Mutating a minibinder against a bacterial phosphoesterase

Target phosphoesterase: MHILVVSDSHGNTSNLKEAMLRHPEITRVLHCGDGEADIVALSAAYPSVRFDAVRGNCDLGALFPLRRLLRIAGRRIFMTHGHSYGTKYGVELLLERGRKDRADVVLFGHTHRRLIERQDGILLVNPGSIEGRFPARMATYVVLDLGDGVVTAEGYEL

Starting binder, 63 residues: MTKEELKELKKEAREILKELRKRLQPKDYLDEDGKEPKPGQLSEGERQMMYRIAAIAFAILAQ

Predicted complex (target, then binder):
């Protein structure tokens, strides 16, 4: 099973739509925050796709949780935006939370920097920003593979 | 549509979002253990419908 992971769309639904078009078989999208209006709009436009999101620091509607623990394909996925975990200074607080929740995957955003690494049996993923900031930063996202083996992630650029 | 009509629609959209937030009552932490909702908890279908209503309200506010 494959999952599209995005974050920090900041009003740019066009890049998120393009990522979905590149992976038409993926019917589940996880958004790591700072895209509240984008996700509610895309949920309405794409009823066959399931969107799950968390609240980022810029999400003023406050419709989503700050933190989620999901069970997908037998995997425990902890997701948060990261702004309350000091992620601009390091990932140790996120890893501590991941261990507490027995997470297989920890997803976050906020930094706009893509990260894929494994520590203590936890796959730690930041998809970067699907908005990007041309020309300084490309728009990025991640696809999770929740197959029968070890969970993996692959990074993509737009 | 007149400017006054749009202003009134935006007011209604903001009230809809306020009510949706009261119904969603998003917790700081949501543990989705896959069990059936307890009495008083929103089902996933109910939650998704409220997100669709929110999308309409946000679209009005963006005008």
């Amino acid at each position: 099973m494959h999952i599209l992971v995005v974050s920090d769309s900041h009003g740019n639904t066009s890049n998120l739509k393009e990522a979905m078009l590149r992976h038409p078989e993926i019917t589940r999208v996880l958004h790591c925050g700072d895209g509240e209006a984008d996700i509610v709009a895309l949920s309405a436009a794409y009823p066959s796709v399931r969107f799950d999101a968390v609240r980022g620091n810029c999400d003023l509607g406050a419709l989503f949780p700050l933190r989620r623990l999901l069970r997908i394909a037998g995997r425990r996925i902890f997701m948060t935006h990261g702004h309350s975990y000091g992620t601009k200074y390091g990932v140790e607080l996120l890893l501590e939370r991941g261990r507490k929740d027995r997470a297989d995957v920890v997803l976050f955003g906020h930094t706009h920097r893509r990260l894929i690494e494994r520590q203590d049996g936890i796959l730690l993923v930041n998809p970067g920003s699907i908005e990007g900031r041309f020309p300084a930063r490309m728009a990025t996202y991640v696809v999770l593979d929740l197959g029968d083996g070890v969970v993996t992630a692959e990074g993509y650029e737009l | 549509m007149t400017k006054e009509e749009l202003k009134e629609l935006k007011k209604e959209a903001r009230e809809i979002l306020k009510e949706l937030r009261k119904r969603l009552q998003p917790k700081d932490y949501l543990d989705e253990d896959g069990k059936e909702p307890k009495p008083g908890q929103l089902s996933e279908g109910e939650r998704q419908m409220m997100y669709r209503i929110a999308a309409i309200a946000f679209a009005i506010l963006a005008q």

The site combines a hydrophobic patch with a positively charged edge. Target Ala37, Val40 and Ala44 lie on a helix beside a loop carrying Ala62, Leu63 and Phe64, and that loop runs on through Arg67 into a strand with Arg68, Leu69 and Arg71. The starting binder sets its two helices against the patch, while its long connecting loop follows the edge through backbone hydrogen bonds and salt bridges.

All structures and outcomes here are computed, and none comes from an experiment. Each candidate mutates the current lead, initially the starting binder, and is compared with it.

The first candidate, Asp31Thr with Ala55Lys, is predicted to destabilize the complex. Binder Asp31 forms a salt bridge with target Arg71, which neutral threonine cannot keep, and Ala55 in the second helix rests on target Val40, an awkward neighbor for a long, charged lysine. No reliable pose emerges, and either mutation could be responsible.

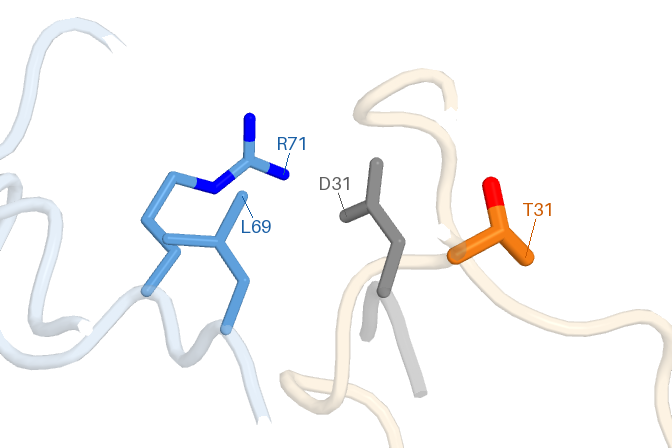
Asp31Thr near target Leu69 and Arg71, with the old side chain gray, the new one orange and the target's residues blue. Throughout, dashed lines are the polar contacts of just the one model drawn; a bond that most other predictions lack is treated as absent in the text.

Glu32Thr with Lys38Pro also scores below the starting binder. The binder's Glu32 pairs its charge with target Arg68 and its backbone with Leu69, while Lys38 has no lasting contact. Threonine gives up the charge and proline constrains the loop, but the model cannot place this candidate with confidence, so both explanations are tentative.

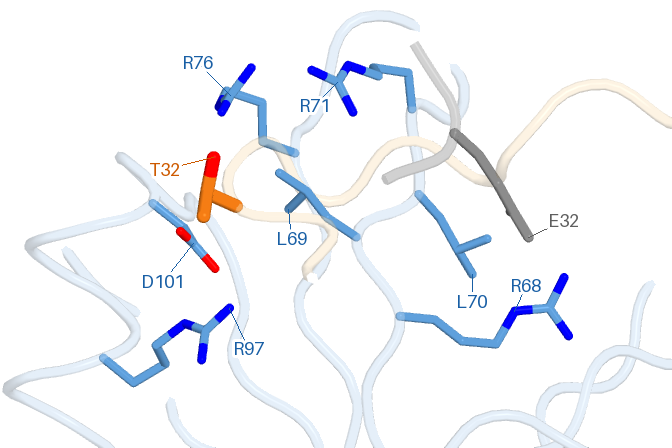
Glu32Thr overlaid on the earlier pose, near target Arg68, Leu69, Leu70 and Arg71.

Leu30Glu with Phe58Arg is expected to be a stronger binder and becomes the current lead. Glu30 keeps the backbone hydrogen bonds to target Arg67 and Leu69 and the contact with Pro65, but no longer lies against Arg68. In the second helix, Arg58 gives up the phenylalanine's packing on target Glu36, Ala37, Val40 and Leu63. The binder shifts, bringing its Leu17 onto target Leu60 and Ala62 and its Leu20 onto Ala62. This new hydrophobic packing may outweigh the losses.

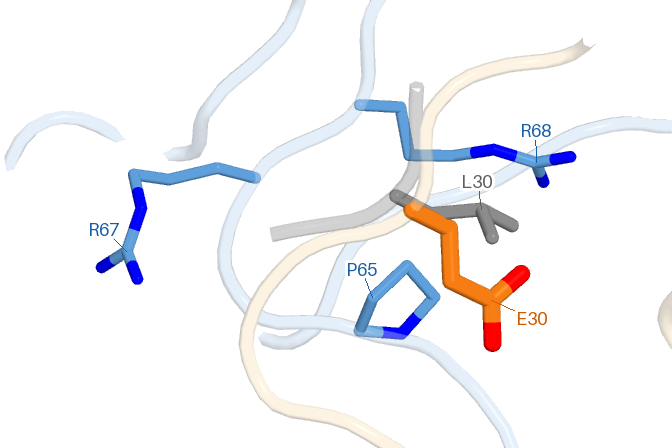
Leu30Glu beside target Pro65, Arg67 and Arg68.

Leu24Val with Tyr51Trp is a much poorer predicted binder, with no dependable pose. In the current lead, Leu24 of the first helix touches target Leu63, and Tyr51 of the second touches target Ala41. Valine may be too short to reach its partner, and tryptophan too large to sit against the target helix.

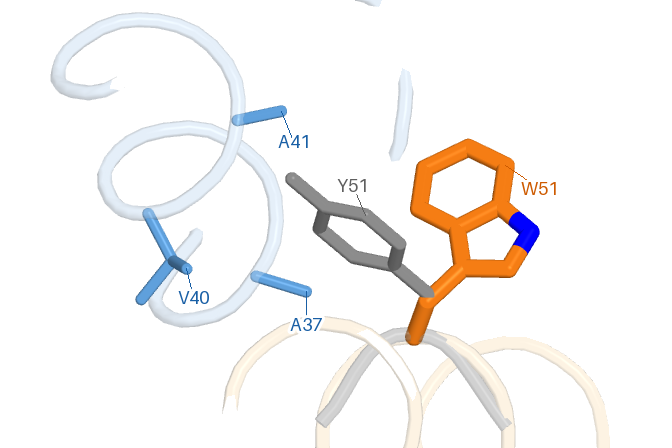
Tyr51Trp overlaid on the earlier pose, near target Ala37, Val40 and Ala41.

Combining Glu32Met and Arg47Tyr is expected to reduce affinity sharply. Binder Glu32 now holds target Leu69 through its backbone, which methionine could also do. Arg47, in the second helix, lies across target Val40 and Ala44, and a rigid ring may not follow that surface as arginine's flexible stem does. No convincing pose is available to check this.

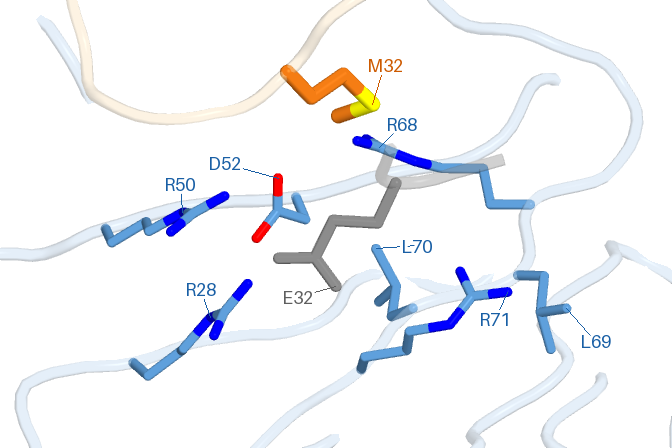
Glu32Met overlaid on the earlier pose, near target Arg68, Leu69, Leu70 and Arg71.

Asp28Glu with Ile53Arg scores far below the current lead and finds no clear placement. The binder's Asp28 makes a salt bridge to target Arg55 and backbone hydrogen bonds to Leu66 and Arg67, so even a slightly longer acid could disturb the geometry. Ile53, in the second helix, covers target Leu60, where arginine would put a charge beside a hydrophobic side chain.

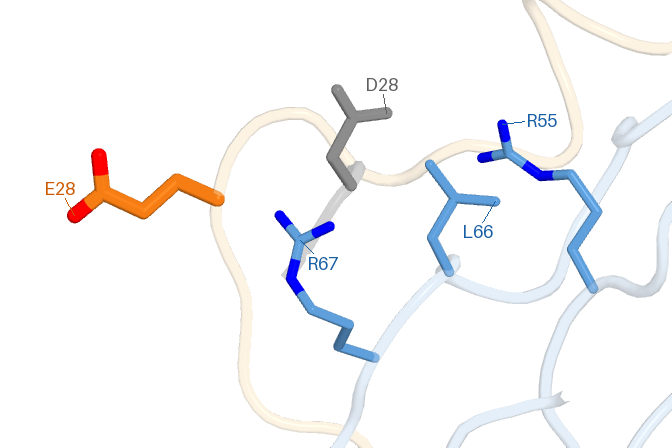
Asp28Glu overlaid on the earlier pose, with target Arg55, Leu66 and Arg67.

The candidate carrying Pro39Leu and Arg47His is predicted to destabilize the complex greatly. Binder Pro39 nestles among target Ile39, Val40, Ser43 and Phe64. Leucine is hydrophobic too, but it is bulkier and does not stiffen the loop, while histidine lacks the long stem that Arg47 lays on target Val40 and Ala44. The resulting pose is too uncertain to interpret.

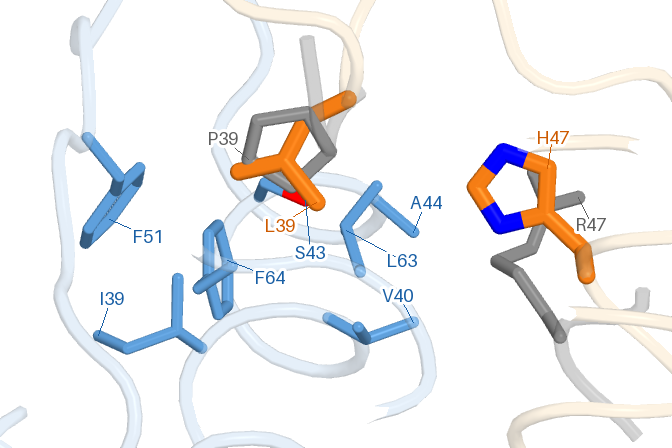
Pro39Leu and Arg47His near target Ile39, Val40, Ser43, Ala44 and Phe64.

With Glu30Lys and Arg58Tyr, the design is expected to be a far weaker binder. Position 30 pairs with the target backbone at Arg67 and Leu69, so lysine brings a positive charge to an arginine-rich edge. Binder Arg58 has no regular partner to lose. Repulsion is a plausible cause, although the candidate has no trustworthy pose.

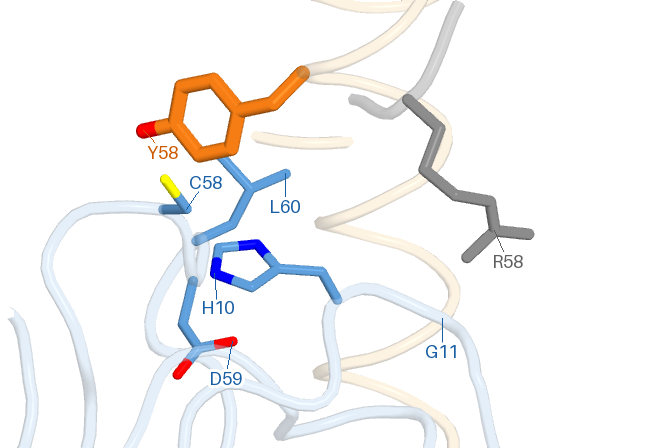
Arg58Tyr overlaid on the earlier pose, near target His10, Cys58, Asp59 and Leu60.

Leu17Tyr with Glu30Lys likewise scores far below the current lead, and the binder again fails to settle. Tyrosine may crowd the spot where Leu17 meets target Leu60 and Ala62. Lys30 is shared with the previous candidate, which strengthens the suspicion about positive charge there without isolating it.

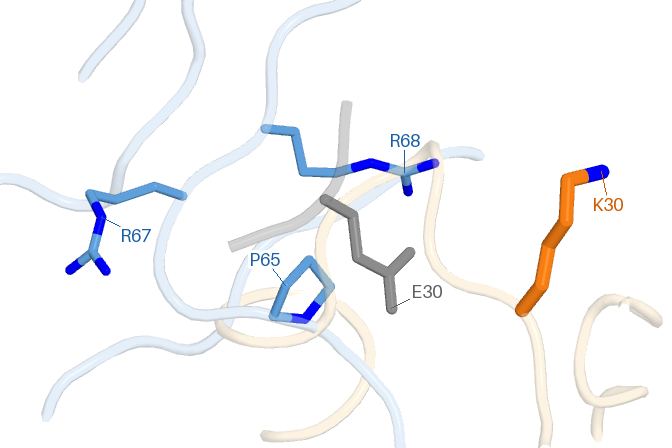
Glu30Lys overlaid on the earlier pose, beside target Pro65, Arg67 and Arg68.

Arg21Glu with Arg47Leu is expected to reduce affinity severely. Binder Arg21, in the first helix, sits close to the like charge of target Arg55, so an acid looks attractive. However, Arg21 also donates hydrogen bonds to the backbone of target Leu60 and Gly61, which glutamate's side chain cannot do. Leucine also shortens the reach of position 47 across target Val40 and Ala44. Either loss may matter, and the pose is unresolved.

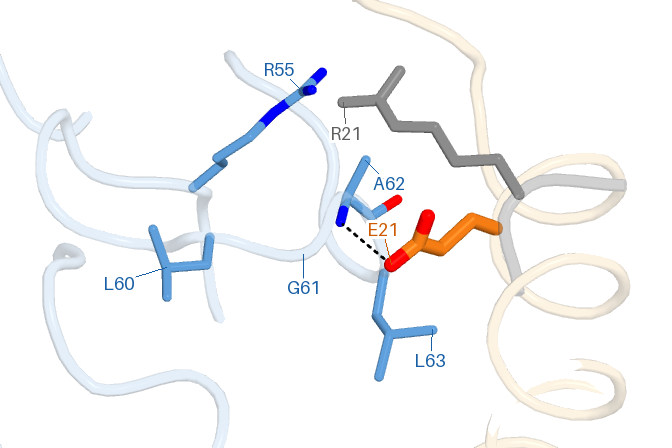
Arg21Glu near target Arg55, Leu60, Gly61 and Ala62.

Arg21Lys with Met50Gln makes a much poorer predicted binder, again without a credible pose. Lysine keeps the charge but lacks arginine's broad, planar hydrogen-bonding group for the target's Leu60 and Gly61 backbone. Met50, in the second helix, spans target Glu36, Ala37, Val40 and Ala62, a mostly nonpolar surface that probably suits glutamine's amide poorly.

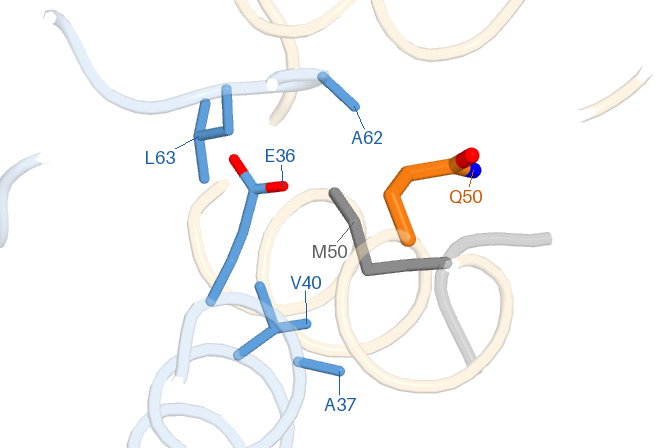
Met50Gln overlaid on the earlier pose, among target Glu36, Ala37, Val40, Ala62 and Leu63.

Pro26Leu with Arg58Tyr is expected to be a weaker binder, and it adopts a different pose. In the binder loop, Pro26 rests on target Ala62 and Leu63, whereas Leu26 finds no consistent partner. Tyr58 does reach target Val40, but that new contact apparently fails to make up for what the rearrangement costs.

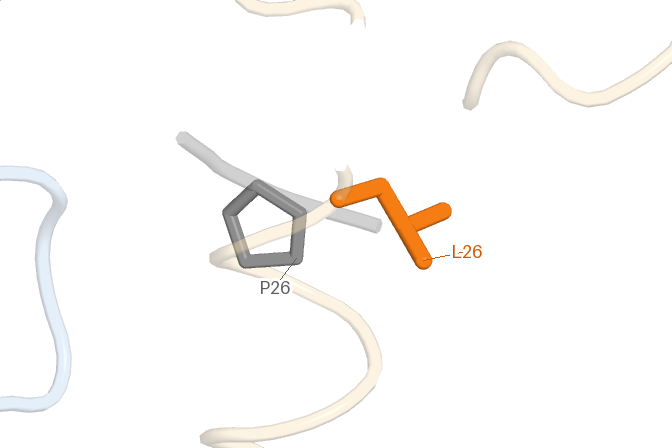
Pro26Leu with the old binder overlaid on the new pose, where no target residue is near enough to draw.

Tyr29Phe with Glu30Ile is predicted to stabilize the complex and takes over as the current lead. Phe29 lies on target Arg67, Arg68 and Leu69 just as tyrosine does, and Ile30 retains the Pro65 contact and the backbone bonds to Arg67 and Leu69. These unchanged contacts do not explain the gain. Isoleucine's preference for an extended backbone may help, and position 30 evidently does not need an acid.

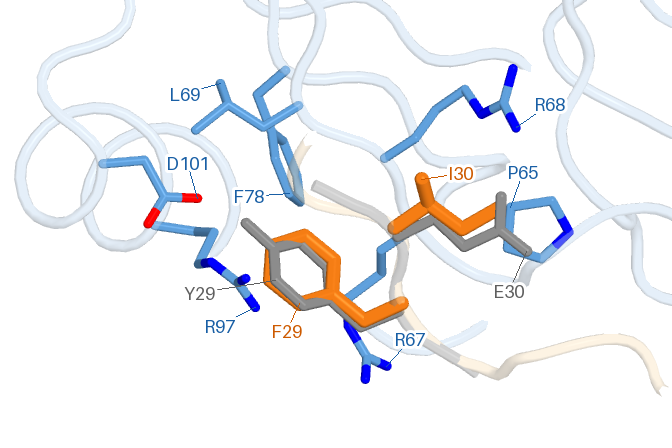
Tyr29Phe and Glu30Ile along target Pro65, Arg67, Arg68 and Leu69.

Lys27Ile with Ile53Arg scores far below the new lead, with no well-defined pose. Binder Lys27 only grazes target Arg55 and the stretch from Phe64 to Leu66, so it has little direct contact to lose. Arg53 again replaces a hydrophobic partner of target Leu60 with a charged one, making it the likelier culprit.

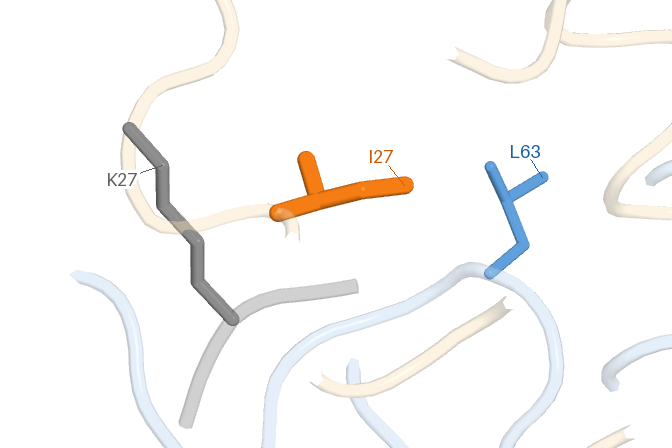
Lys27Ile overlaid on the earlier pose, near target Leu63.

Glu36Gly with Ile53Leu is expected to enhance affinity, and both mutations carry forward in the current lead. Leu53 still covers target Leu60. Gly36 gives up a salt bridge to target Arg68, and binder Asp31 loses its hold on Arg71, but binder Pro37 and Leu42 now pack against target Leu63. Glycine's flexibility may let the loop settle onto the hydrophobic patch, though the two mutations are not tested separately.

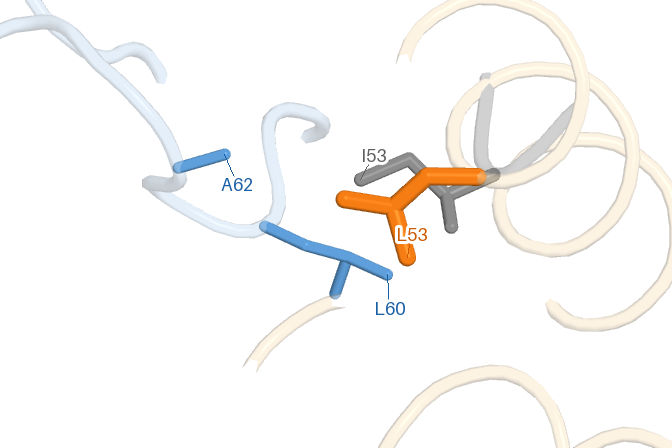
Ile53Leu beside target Leu60 and Ala62.

Glu15Lys with Leu53Ile is predicted to destabilize the complex substantially. Position 15, in the first helix, has no stable target contact with either side chain, and Ile53 still touches target Leu60. The losses appear elsewhere: binder Asp28 drops its salt bridge to target Arg55 and its backbone bond to Leu66, and Met50 leaves target Ala37. The contacts at the mutated positions do not show why.

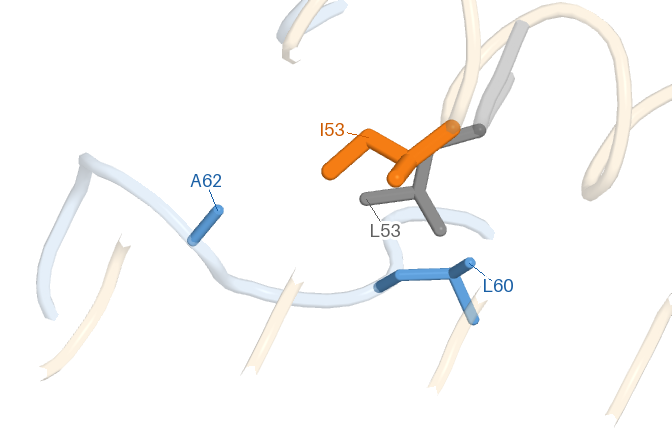
Leu53Ile next to target Leu60 and Ala62.

Leu20Ile with Pro37Phe is expected to be a far weaker binder and yields no reliable pose. Binder Leu20 touches target Ala62, and Pro37 touches target Leu63. Isoleucine branches closer to the helix backbone, while phenylalanine swaps a compact, rigid residue for a large ring, so either could spoil a close fit.

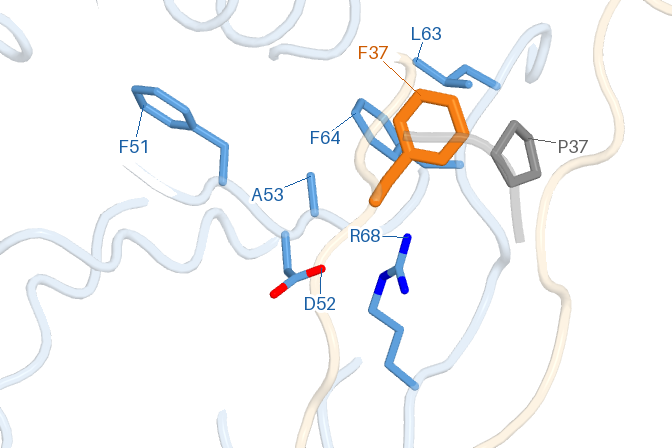
Pro37Phe overlaid on the earlier pose, near target Phe51, Leu63, Phe64 and Arg68.

Phe29Tyr with Leu53Ile scores about level with the current lead, which stays in place. Phe29 packs and hydrogen bonds at target Arg67, whereas Tyr29 spreads over Arg67, Arg68 and Leu69, and binder Asp31 regains its salt bridge to Arg71. Ile53 keeps target Leu60 covered. Since isoleucine is tolerated here, the earlier large drop probably involves Glu15Lys, alone or in combination.

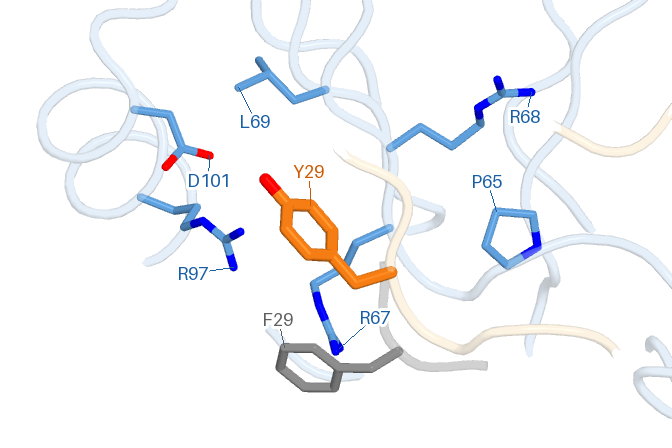
Phe29Tyr along target Pro65, Arg67, Arg68 and Leu69.

Asp31Phe with Met50Tyr is a much poorer predicted binder, and its placement is uncertain. In the current lead, Asp31 supplies backbone bonds to target Arg67 and Leu69 and a salt bridge to Arg68, which phenylalanine cannot form. Met50 fits among target Glu36, Ala37, Val40, Ala62 and Leu63, where a stiff ring may fit less well than a flexible chain.

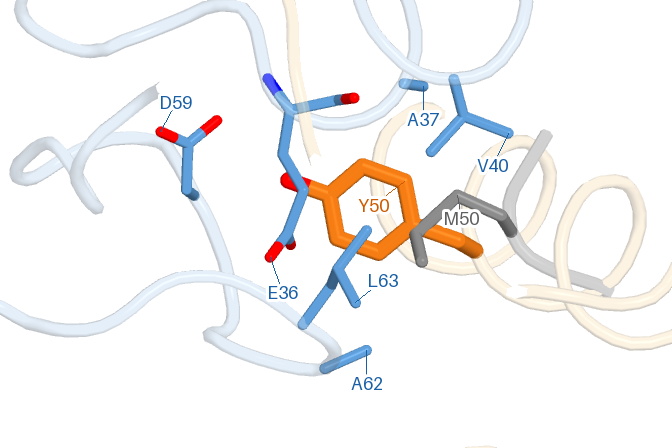
Met50Tyr overlaid on the earlier pose, among target Glu36, Ala37, Val40, Ala62 and Leu63.

The best design overall differs from the start by Tyr29Phe, Leu30Ile, Glu36Gly, Ile53Leu and Phe58Arg. It is a far better predicted binder, with a confidently modelled interface.

Final binder: MTKEELKELKKEAREILKELRKRLQPKDFIDEDGKGPKPGQLSEGERQMMYRLAAIARAILAQ

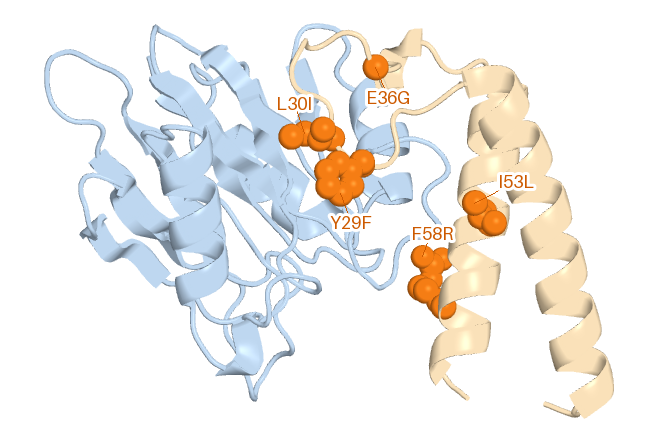
The whole final complex, with the target pale blue, the binder pale orange and the side chains that differ from the start as orange spheres.

For this target, the predictions favor close hydrophobic coverage of Leu60, Ala62, Leu63 and the helix face around Val40. On the binder, that means leucines at 17, 20, 24 and 42, leucine or isoleucine at 53, flexible Met50, and compact prolines at 26, 37 and 39. Arg47 and Tyr51 lie along the target helix, and Arg21 hydrogen bonds to the backbone of target Gly61.

Along the charged edge, the predictions favor a loop that pairs with the target backbone from Leu66 to Leu69. Binder Asp28 and Asp31 meet target Arg55 and Arg68, position 29 takes phenylalanine or tyrosine, and isoleucine suits position 30. Not every contact needs preserving, since the gains that bring in Gly36 and Arg58 trade a salt bridge or an aromatic contact for packing elsewhere.

The models disfavor candidates with a positive charge at 30 or 53, lysine at 15, larger rings at 17, 37, 50 or 51, or replacements for Arg21, Arg47, Asp28, Asp31 and the contacting prolines. Because every mutation comes paired with another, these preferences are inferences to test one position at a time.